The target is a STAS/SEC14 domain-containing protein from Cytophagales.

Target sequence: MMPFYESPDKSITSFINNKEEYIIIKMEGDINDEEYKEVFMLLLDREKTQGYTKVLFNQENVGNVSSKSRAWLVLKFIPMLQKQLGTNFEVAVVKSSTTFQRITAQVLLKSIMAINNKFRIGYFEDRNTAKEWLASKKK

Starting nanobody (VHH) binder, numbered sequentially rather than by an antibody scheme: EVQLVESGGGLVQPGRSLTLSCAASGFTSGIAFVGWYRQAPGKQRELVAAIMEGETRYADSVKGRFTISRDNAKNSIYLQMNSLRPEDTALYYCAAFFSDKPRFYWGQGTQVTVSS

Modelled complex:
Amino acid sequence: MMPFYESPDKSITSFINNKEEYIIIKMEGDINDEEYKEVFMLLLDREKTQGYTKVLFNQENVGNVSSKSRAWLVLKFIPMLQKQLGTNFEVAVVKSSTTFQRITAQVLLKSIMAINNKFRIGYFEDRNTAKEWLASKKK
Amino acid sequence: EVQLVESGGGLVQPGRSLTLSCAASGFTSGIAFVGWYRQAPGKQRELVAAIMEGETRYADSVKGRFTISRDNAKNSIYLQMNSLRPEDTALYYCAAFFSDKPRFYWGQGTQVTVSS
């Protein structure tokens, strides 16, 4: 596993799996707005991502993500990603363990699909199912 | 039941303005996302403008000409369309996602035709 990003408090940790050709992003606890933006902005850097288009989002233990960060992701980042790199991505999202965060994530995912419905997003109970789904996708 | 009802469409000449309205009803919690979409004959439905959590987004083709706004007291969403062009001709839909509902809701659409 090659490091991709790590926040100072390790609330965001991310690495590249070169064998399976995907980027994993794990969020735990409350997420700082600037670090949220930083990790997503790195997905636009084709050299750092090595051109990989499969992403595993692990949100099992995520806490609060501000409304500012969520609006930025949907309204600014997703259009920027689409414009710069297109829509050829598979994104697997592992559900949060808490009901409140599951509802928040569901709203976020549906808002992303409302902006652009060509992204392929899967929503999963556990990491193994998410990894199997990503492995079933061709590079 | 959630209902979204669009109004304000019509036939207008190029360079003129129109305001579309969307009245929303049938919900018990806040609107998480609201947007205007359009579909021209033979084309896919596309996003025109959206509001989420106080932030707005516009399609590149309408930036500077269209403005989305929301009146929470009236549960209404507006699309001000200025400097209309023939390419803006489409059926315009209001769409929303509500915090307490499991799906997107769509209006029936209002036709905008920009022609000499």
């Amino acid at each position: 596993m090659m490091p991709f990003y790590e926040s100072p408090d390790k609330s965001i940790t991310s690495f590249i799996n070169n064998k399976e050709e995907y980027i994993i992003i794990k969020m735990e606890g409350d997420i700082n707005d600037e670090e949220y933006k930083e990790v997503f902005m790195l997905l636009l850097d084709r050299e750092k991502t090595q051109g990989y288009t499969k992403v595993l989002f692990n949100q099992e233990n995520v806490g609060n993500v501000s409304s500012k960060s969520r609006a930025w992701l949907v309204l600014k980042f997703i259009p920027m990603l689409q414009k710069q790199l297109g829509t050829n991505f598979e994104v697997a999202v592992v559900k949060s363990s808490t009901t409140f965060q599951r509802i928040t994530a569901q709203v976020l995912l549906k808002s992303i699909m409302a902006i652009n419905n060509k992204f392929r997003i899967g929503y999963f109970e556990d990491r193994n199912t998410a990894k199997e789904w990503l492995a079933s996708k061709k590079k | 039941e959630v209902q979204l009802v669009e109004s304000g469409g019509g036939l207008v000449q190029p360079g003129r303005s129109l305001t579309l309205s969307c009245a929303a009803s049938g919900f018990t919690s806040g609107i998480a996302f609201v947007g205007w979409y359009r579909q021209a004959p033979g084309k896919q439905r596309e996003l025109v403008a959206a509001i989420m959590e106080g932030e707005t987004r516009y399609a590149d083709s309408v930036k500077g000409r269209f403005t989305i706004s929301r009146d929470n007291a009236k549960n209404s969403i507006y699309l001000q369309m200025n400097s209309l062009r023939p390419e803006d001709t489409a059926l315009y839909y209001c769409a929303a996602f509500f915090s307490d509902k499991p799906r997107f809701y769509w209006g029936q659409g209002t036709q905008v035709t920009v022609s000499s």

All structures and changes in binding described here are computed predictions, and none is confirmed by measurement.

Phe33Met/Thr56Val, in the binder's CDR1 and CDR2, is predicted to strongly disfavor binding relative to the starting design. Phe33 rests against the target's Ala114 and Ile115, while Thr56 only grazes its Leu75 and Lys76. The mutant cannot be placed reliably on the target, so its contacts are unknown. Trading a rigid ring for a flexible chain may loosen a hydrophobic contact, though either mutation could contribute. The starting design remains the incumbent, the best so far and the parent of the next mutant.

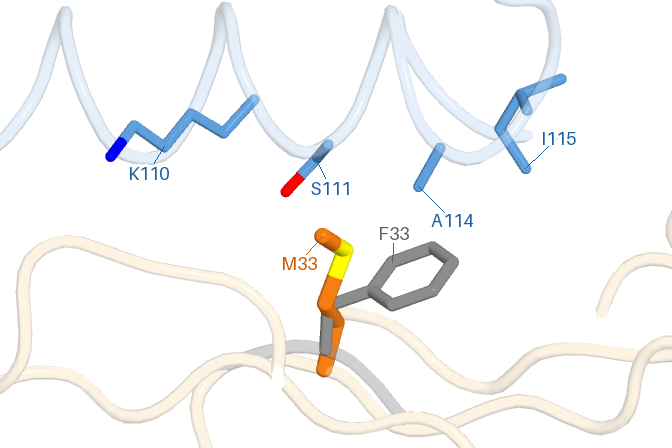
Phe33Met overlaid on the earlier pose, with the old side chain gray, the new one orange, and target residues Lys110, Ser111, Ala114 and Ile115 blue. Throughout, dashed lines are the polar contacts of just the one model drawn; the text follows the consensus of the predictions, so the two can differ.

The binder bearing Thr56Val/Pro102Gln is expected to engage the target less tightly than the incumbent does. Pro102, in CDR3, forms a backbone hydrogen bond with target Lys110, and the mutant has no dependable bound model. Glutamine may relax a loop that proline holds in shape, but that effect cannot be separated from the loss of the Thr56 hydroxyl.

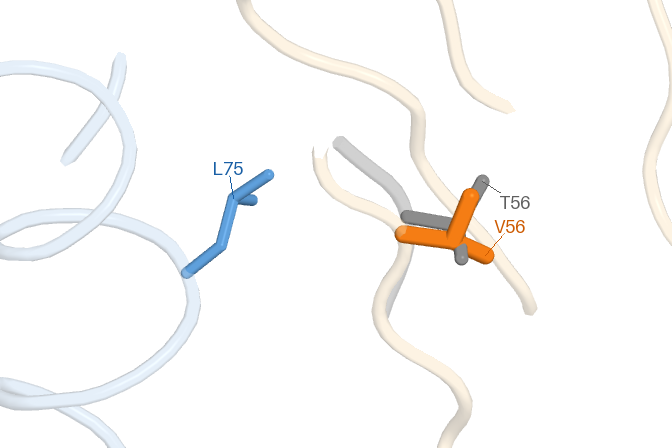
Thr56Val beside target Leu75.

In comparison to the incumbent, the binder carrying Pro102Tyr shows a large loss of predicted affinity. Here the proline changes alone, and the resulting complex is too uncertain to show whether the bond to target Lys110 survives. Because that bond uses the binder's backbone, proline's own contribution is plausibly its compact shape and its restraint of CDR3.

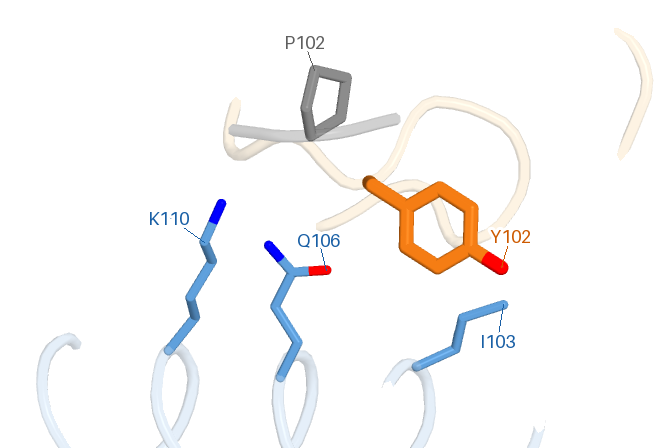
Pro102Tyr overlaid on the earlier pose, near target Ile103, Gln106 and Lys110.

Swapped into the incumbent, Glu53Asp impairs predicted binding. Glu53, in CDR2, lies against the target's Ser67 and Ala71 and forms a salt bridge with its Arg70. Aspartate keeps the charge on a shorter side chain, and no convincing complex emerges. Negative charge alone therefore seems insufficient, and reach may matter.

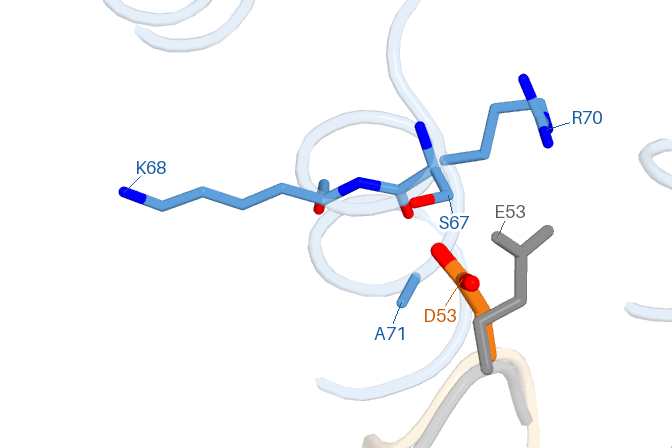
Glu53Asp overlaid on the earlier pose, near target Ser67, Lys68, Arg70 and Ala71.

Glu53Asn, at the same CDR2 position, is computed to disfavor binding. Asparagine can form hydrogen bonds but has neither glutamate's length nor its charge, and its contacts are unresolved. Both replacements shorten the side chain, which supports the inference that it needs to reach the target helix around Ser67 and Ala71.

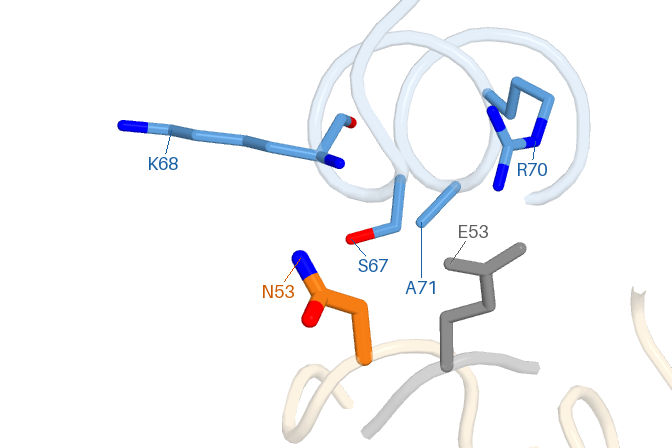
Glu53Asn with target Ser67, Lys68, Arg70 and Ala71.

The binder bearing Phe97Tyr/Phe104Glu is predicted to hold the target less tightly than the incumbent does. In CDR3, Phe97 meets target Val107 and Lys110, and Phe104 covers target Ala114. Both mutations bring polar groups to largely nonpolar contacts, where shedding water could be costly. With no trustworthy model of the mutant, neither can be singled out.

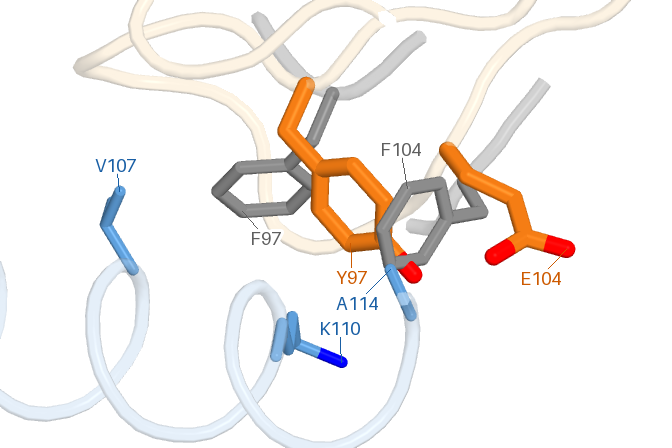
Phe97Tyr/Phe104Glu with target Val107, Lys110 and Ala114.

Compared with the incumbent, the Phe33Ala mutant shows a loss of computed affinity. Alanine removes the ring that lies over target Ala114 and Ile115, and the binder's placement becomes uncertain. This single mutation suggests that the hydrophobic bulk of Phe33 matters in its own right.

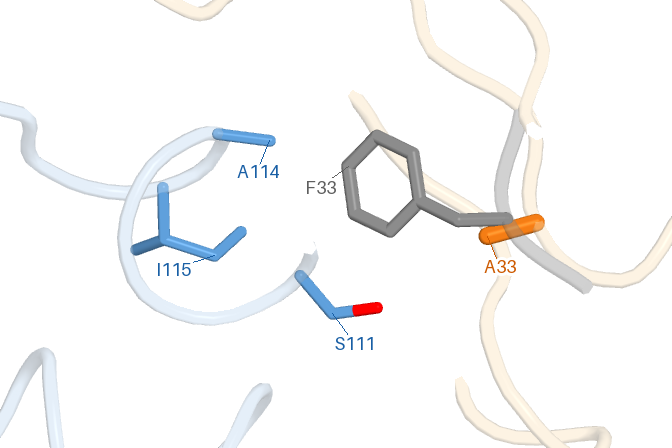
Phe33Ala overlaid on the earlier pose, near target Ser111, Ala114 and Ile115.

Introduced into the incumbent, Ala50Leu/Phe104Met impairs modelled binding. Ala50, in CDR2, makes only glancing contact with target Leu75 and Ile115, while Phe104 sits on target Ala114. Leucine may crowd the space available, or methionine may suit Ala114 less well, but the mutant's structure is too doubtful to decide.

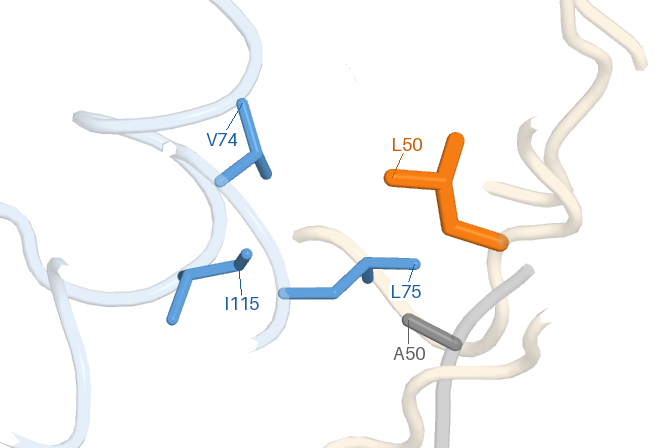
Ala50Leu with target Val74, Leu75 and Ile115.

Glu55Lys, within CDR2, is predicted to strongly disfavor binding. Glu55 contacts target Ala71, and no reliable arrangement is found for the lysine mutant. The same target helix carries Lys68 and Lys76, so repulsion between positive charges is a reasonable explanation, even though Glu55 has no salt bridge to lose.

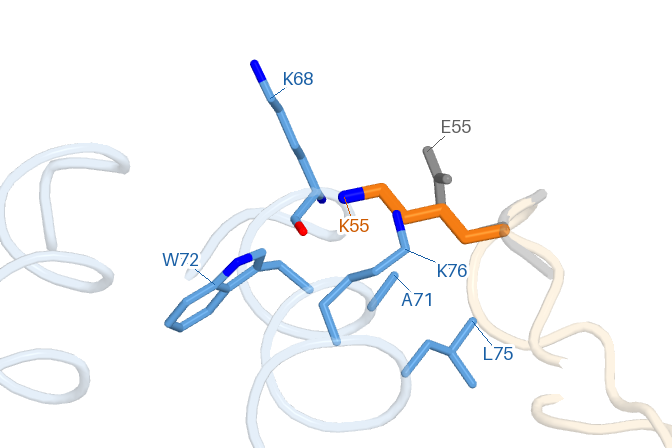
Glu55Lys overlaid on the earlier pose, near target Lys68, Ala71, Trp72, Leu75 and Lys76.

The binder bearing Arg57Met/Phe104Leu is expected to engage the target less tightly than the incumbent does. Arg57, in CDR2, lies along target Leu75 and Pro79, and Phe104 meets target Ala114. Methionine keeps a long side chain but drops the charged tip, while leucine stays hydrophobic without a ring. The new contacts are unknown, and this pair alone cannot show which mutation is responsible.

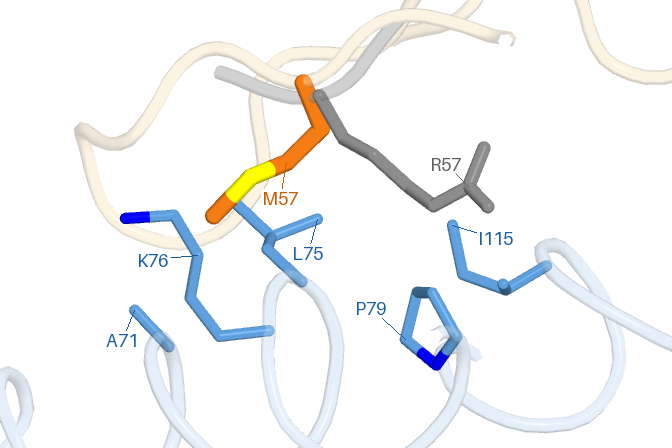
Arg57Met overlaid on the earlier pose, near target Ala71, Leu75, Lys76, Pro79 and Ile115.

In comparison to the incumbent, the binder carrying Phe97Trp/Phe104Val loses predicted affinity. One mutation enlarges the side chain facing target Val107 and Lys110, and the other shrinks the one facing target Ala114. Both remain hydrophobic, so a mismatch of shape is plausible, although there is no credible complex in which to check it.

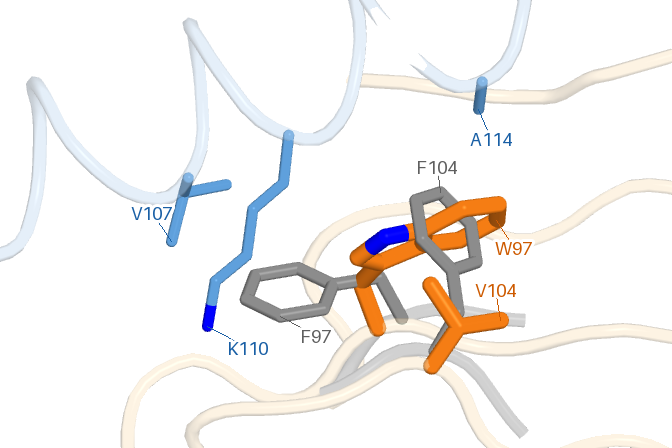
Phe97Trp/Phe104Val with target Val107, Lys110 and Ala114.

Swapped into the incumbent, Pro102Glu impairs computed binding. Glutamate could in principle pair with target Lys110, the partner of the proline backbone, but the mutant finds no well-defined position. Tyrosine and glutamate each fall short alone, as does glutamine in a pair, which fits a preference for proline's constrained ring.

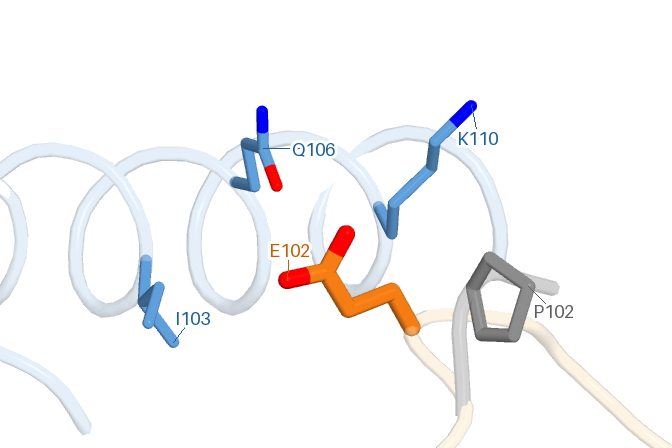
Pro102Glu with target Ile103, Gln106 and Lys110.

Glu55Tyr, within CDR2, is predicted to favor binding. Where glutamate meets only target Ala71, tyrosine also lies against Trp72, Leu75 and Lys76, and its ring probably suits the nonpolar parts of that helix face. Elsewhere, binder Glu53 gains contact with target Lys68, and binder Phe97 with target Ser111. Binder Met52 loses its contacts with target Arg70 and Ser111, and the salt bridge from Glu53 to Arg70 disappears, so that bridge seems dispensable. This mutant becomes the incumbent.

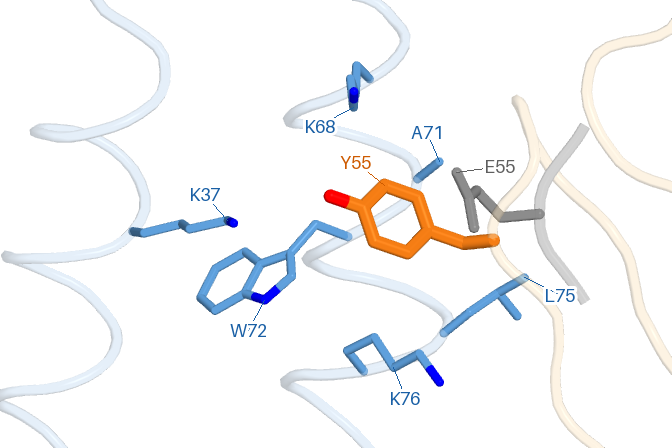
Glu55Tyr with target Lys37, Lys68, Ala71, Trp72, Leu75 and Lys76.

The binder bearing Ile51Lys/Phe104Leu is modelled to engage the target far more tightly than the incumbent does. The contacts do not explain this. Position 51, in CDR2, only skims target Leu75 before and after, Leu104 touches target Ala114 more lightly than phenylalanine does, and binder Glu53 loses target Lys68. Phe104Leu also appears in the unfavorable pair with Arg57Met, but neither of the present mutations is tested alone, so the credit belongs to the pair. Both join Tyr55 in the new incumbent.

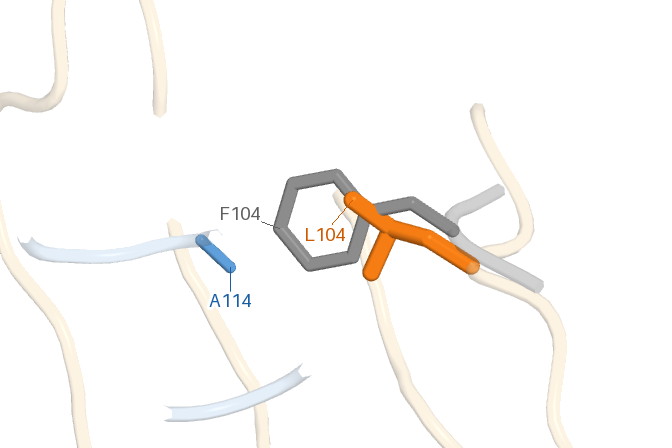
Phe104Leu beside target Ala114.

Compared with this incumbent, the Tyr55Lys mutant shows a large loss of predicted affinity. The ring spanning target Ala71, Trp72, Leu75 and Lys76 is gone, and the bound structure becomes unreliable. Lysine fares badly here whether it replaces glutamate or tyrosine, consistent with a positive charge being unwelcome beside the target's lysines.

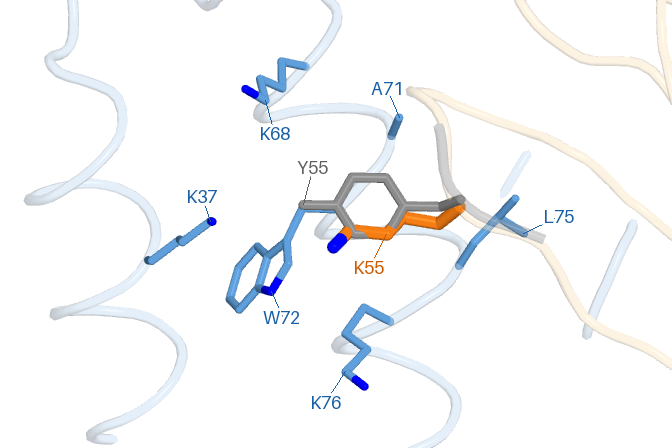
Tyr55Lys overlaid on the earlier pose, near target Lys37, Lys68, Ala71, Trp72, Leu75 and Lys76.

Introduced into the incumbent, Tyr55Trp/Phe97Ile severely impairs predicted binding. Trp55 keeps target Ala71 and forms a hydrogen bond to the backbone of target Lys68, but gives up Trp72, Leu75 and Lys76. Ile97 merely brushes target Val107, whereas phenylalanine contacts Val107, Lys110 and Ser111. Binder Glu53 also loses a hydrogen bond to target Ser67 and its contact with Ala71, and binder Pro102 loses its backbone bond to target Lys110. Losses across both loops suggest that the binder has shifted as a whole.

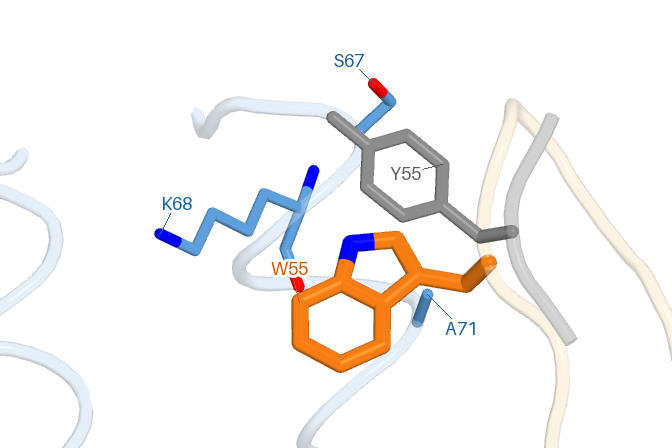
Tyr55Trp with target Ser67, Lys68 and Ala71, the old binder overlaid on the new pose.

Ala32Trp/Ser99Met, in CDR1 and CDR3, is computed to disfavor binding. Ala32 scarcely reaches target Val107, whereas tryptophan contacts the target's Ser67, Arg70, Ala71 and Val107 and forms a hydrogen bond with its Ser111. Position 99 stays marginal, grazing target Ile103 and Val107 as serine and only Val107 as methionine. The contacts do not account for the loss, though strain around the tryptophan or exposure of the methionine might. Neither mutation is kept.

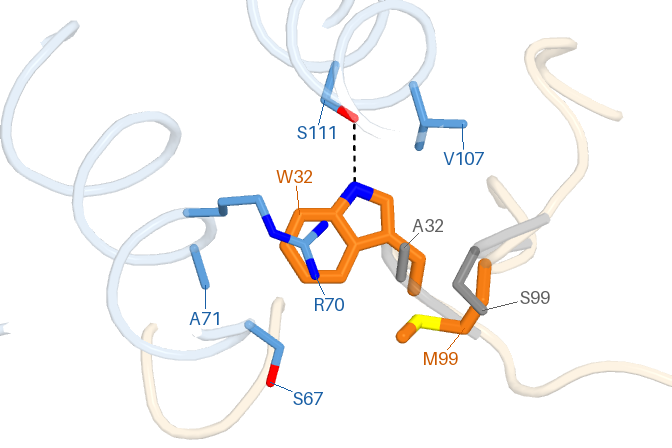
Ala32Trp/Ser99Met with target Ser67, Arg70, Ala71, Val107 and Ser111.

The binder bearing Phe97Ile is predicted to engage the target more tightly than the incumbent does. Isoleucine keeps target Lys110 and Ser111 and releases Val107. Binder residues Met52, Pro102 and Leu104 now settle against target Ser111, Val107 and Ala114, respectively, although Pro102 loses its backbone bond to Lys110. The smaller side chain may let its neighbors fit more closely. This result also points to Trp55, alone or in combination with Ile97, as the likely problem in Tyr55Trp/Phe97Ile. Phe97Ile is kept.

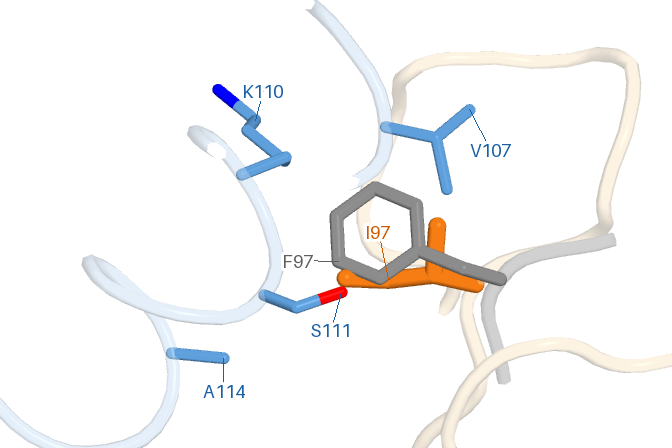
Phe97Ile with target Val107, Lys110, Ser111 and Ala114.

The best design overall carries Ile51Lys/Glu55Tyr/Phe97Ile/Phe104Leu. It is predicted to bind far better than the starting design, and its interface is modelled with confidence.

Final sequence: EVQLVESGGGLVQPGRSLTLSCAASGFTSGIAFVGWYRQAPGKQRELVAAKMEGYTRYADSVKGRFTISRDNAKNSIYLQMNSLRPEDTALYYCAAIFSDKPRLYWGQGTQVTVSS

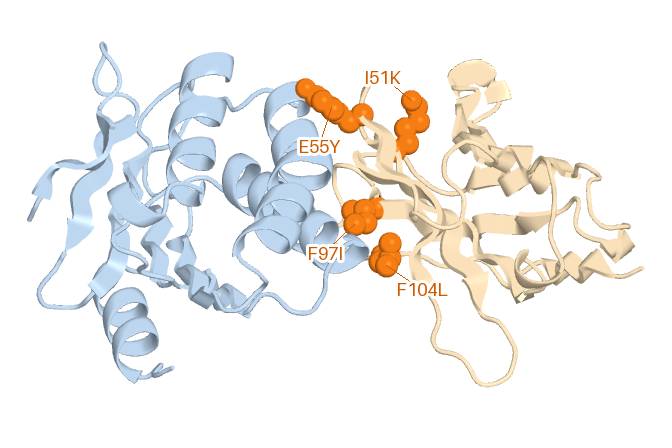
The whole final complex, with the target pale blue, the binder pale orange, and the side chains that differ from the start as orange spheres.

The predictions favor a binder that covers two helical stretches of this target with well-fitted, largely nonpolar contacts. Along the stretch from Ser67 to Pro79, they favor tyrosine at binder position 55, lying across target Ala71, Trp72, Leu75 and Lys76. Glutamate is preferred to shorter side chains at position 53, where it forms a hydrogen bond with target Ser67. Binder Arg57 reaches target Pro79, and binder Met52 spans both stretches, though neither is tested alone.

Along the target stretch from Gln106 to Ile115, the predictions favor phenylalanine at binder position 33 against Ala114 and Ile115, isoleucine at 97 against Lys110 and Ser111, and proline at 102 against Gln106 and Val107. Binder Leu104, on target Ala114, is supported only together with Lys51. Two untested framework residues complete the site: Tyr37 forms a hydrogen bond to the backbone of target Ala114, and Leu47 contacts target Ile115.

On the binder, the predictions argue most strongly against lysine at 55 and tyrosine at 102, and more generally against replacing Pro102, shortening Glu53 or removing the Phe33 ring. Tryptophan at 32, 55 or 97 appears only in unfavorable pairs and warrants caution. Overall fit seems to matter more than added bulk or any one polar bond, since predicted binding can fall as contacts are added and rise as a salt bridge or hydrogen bond is lost.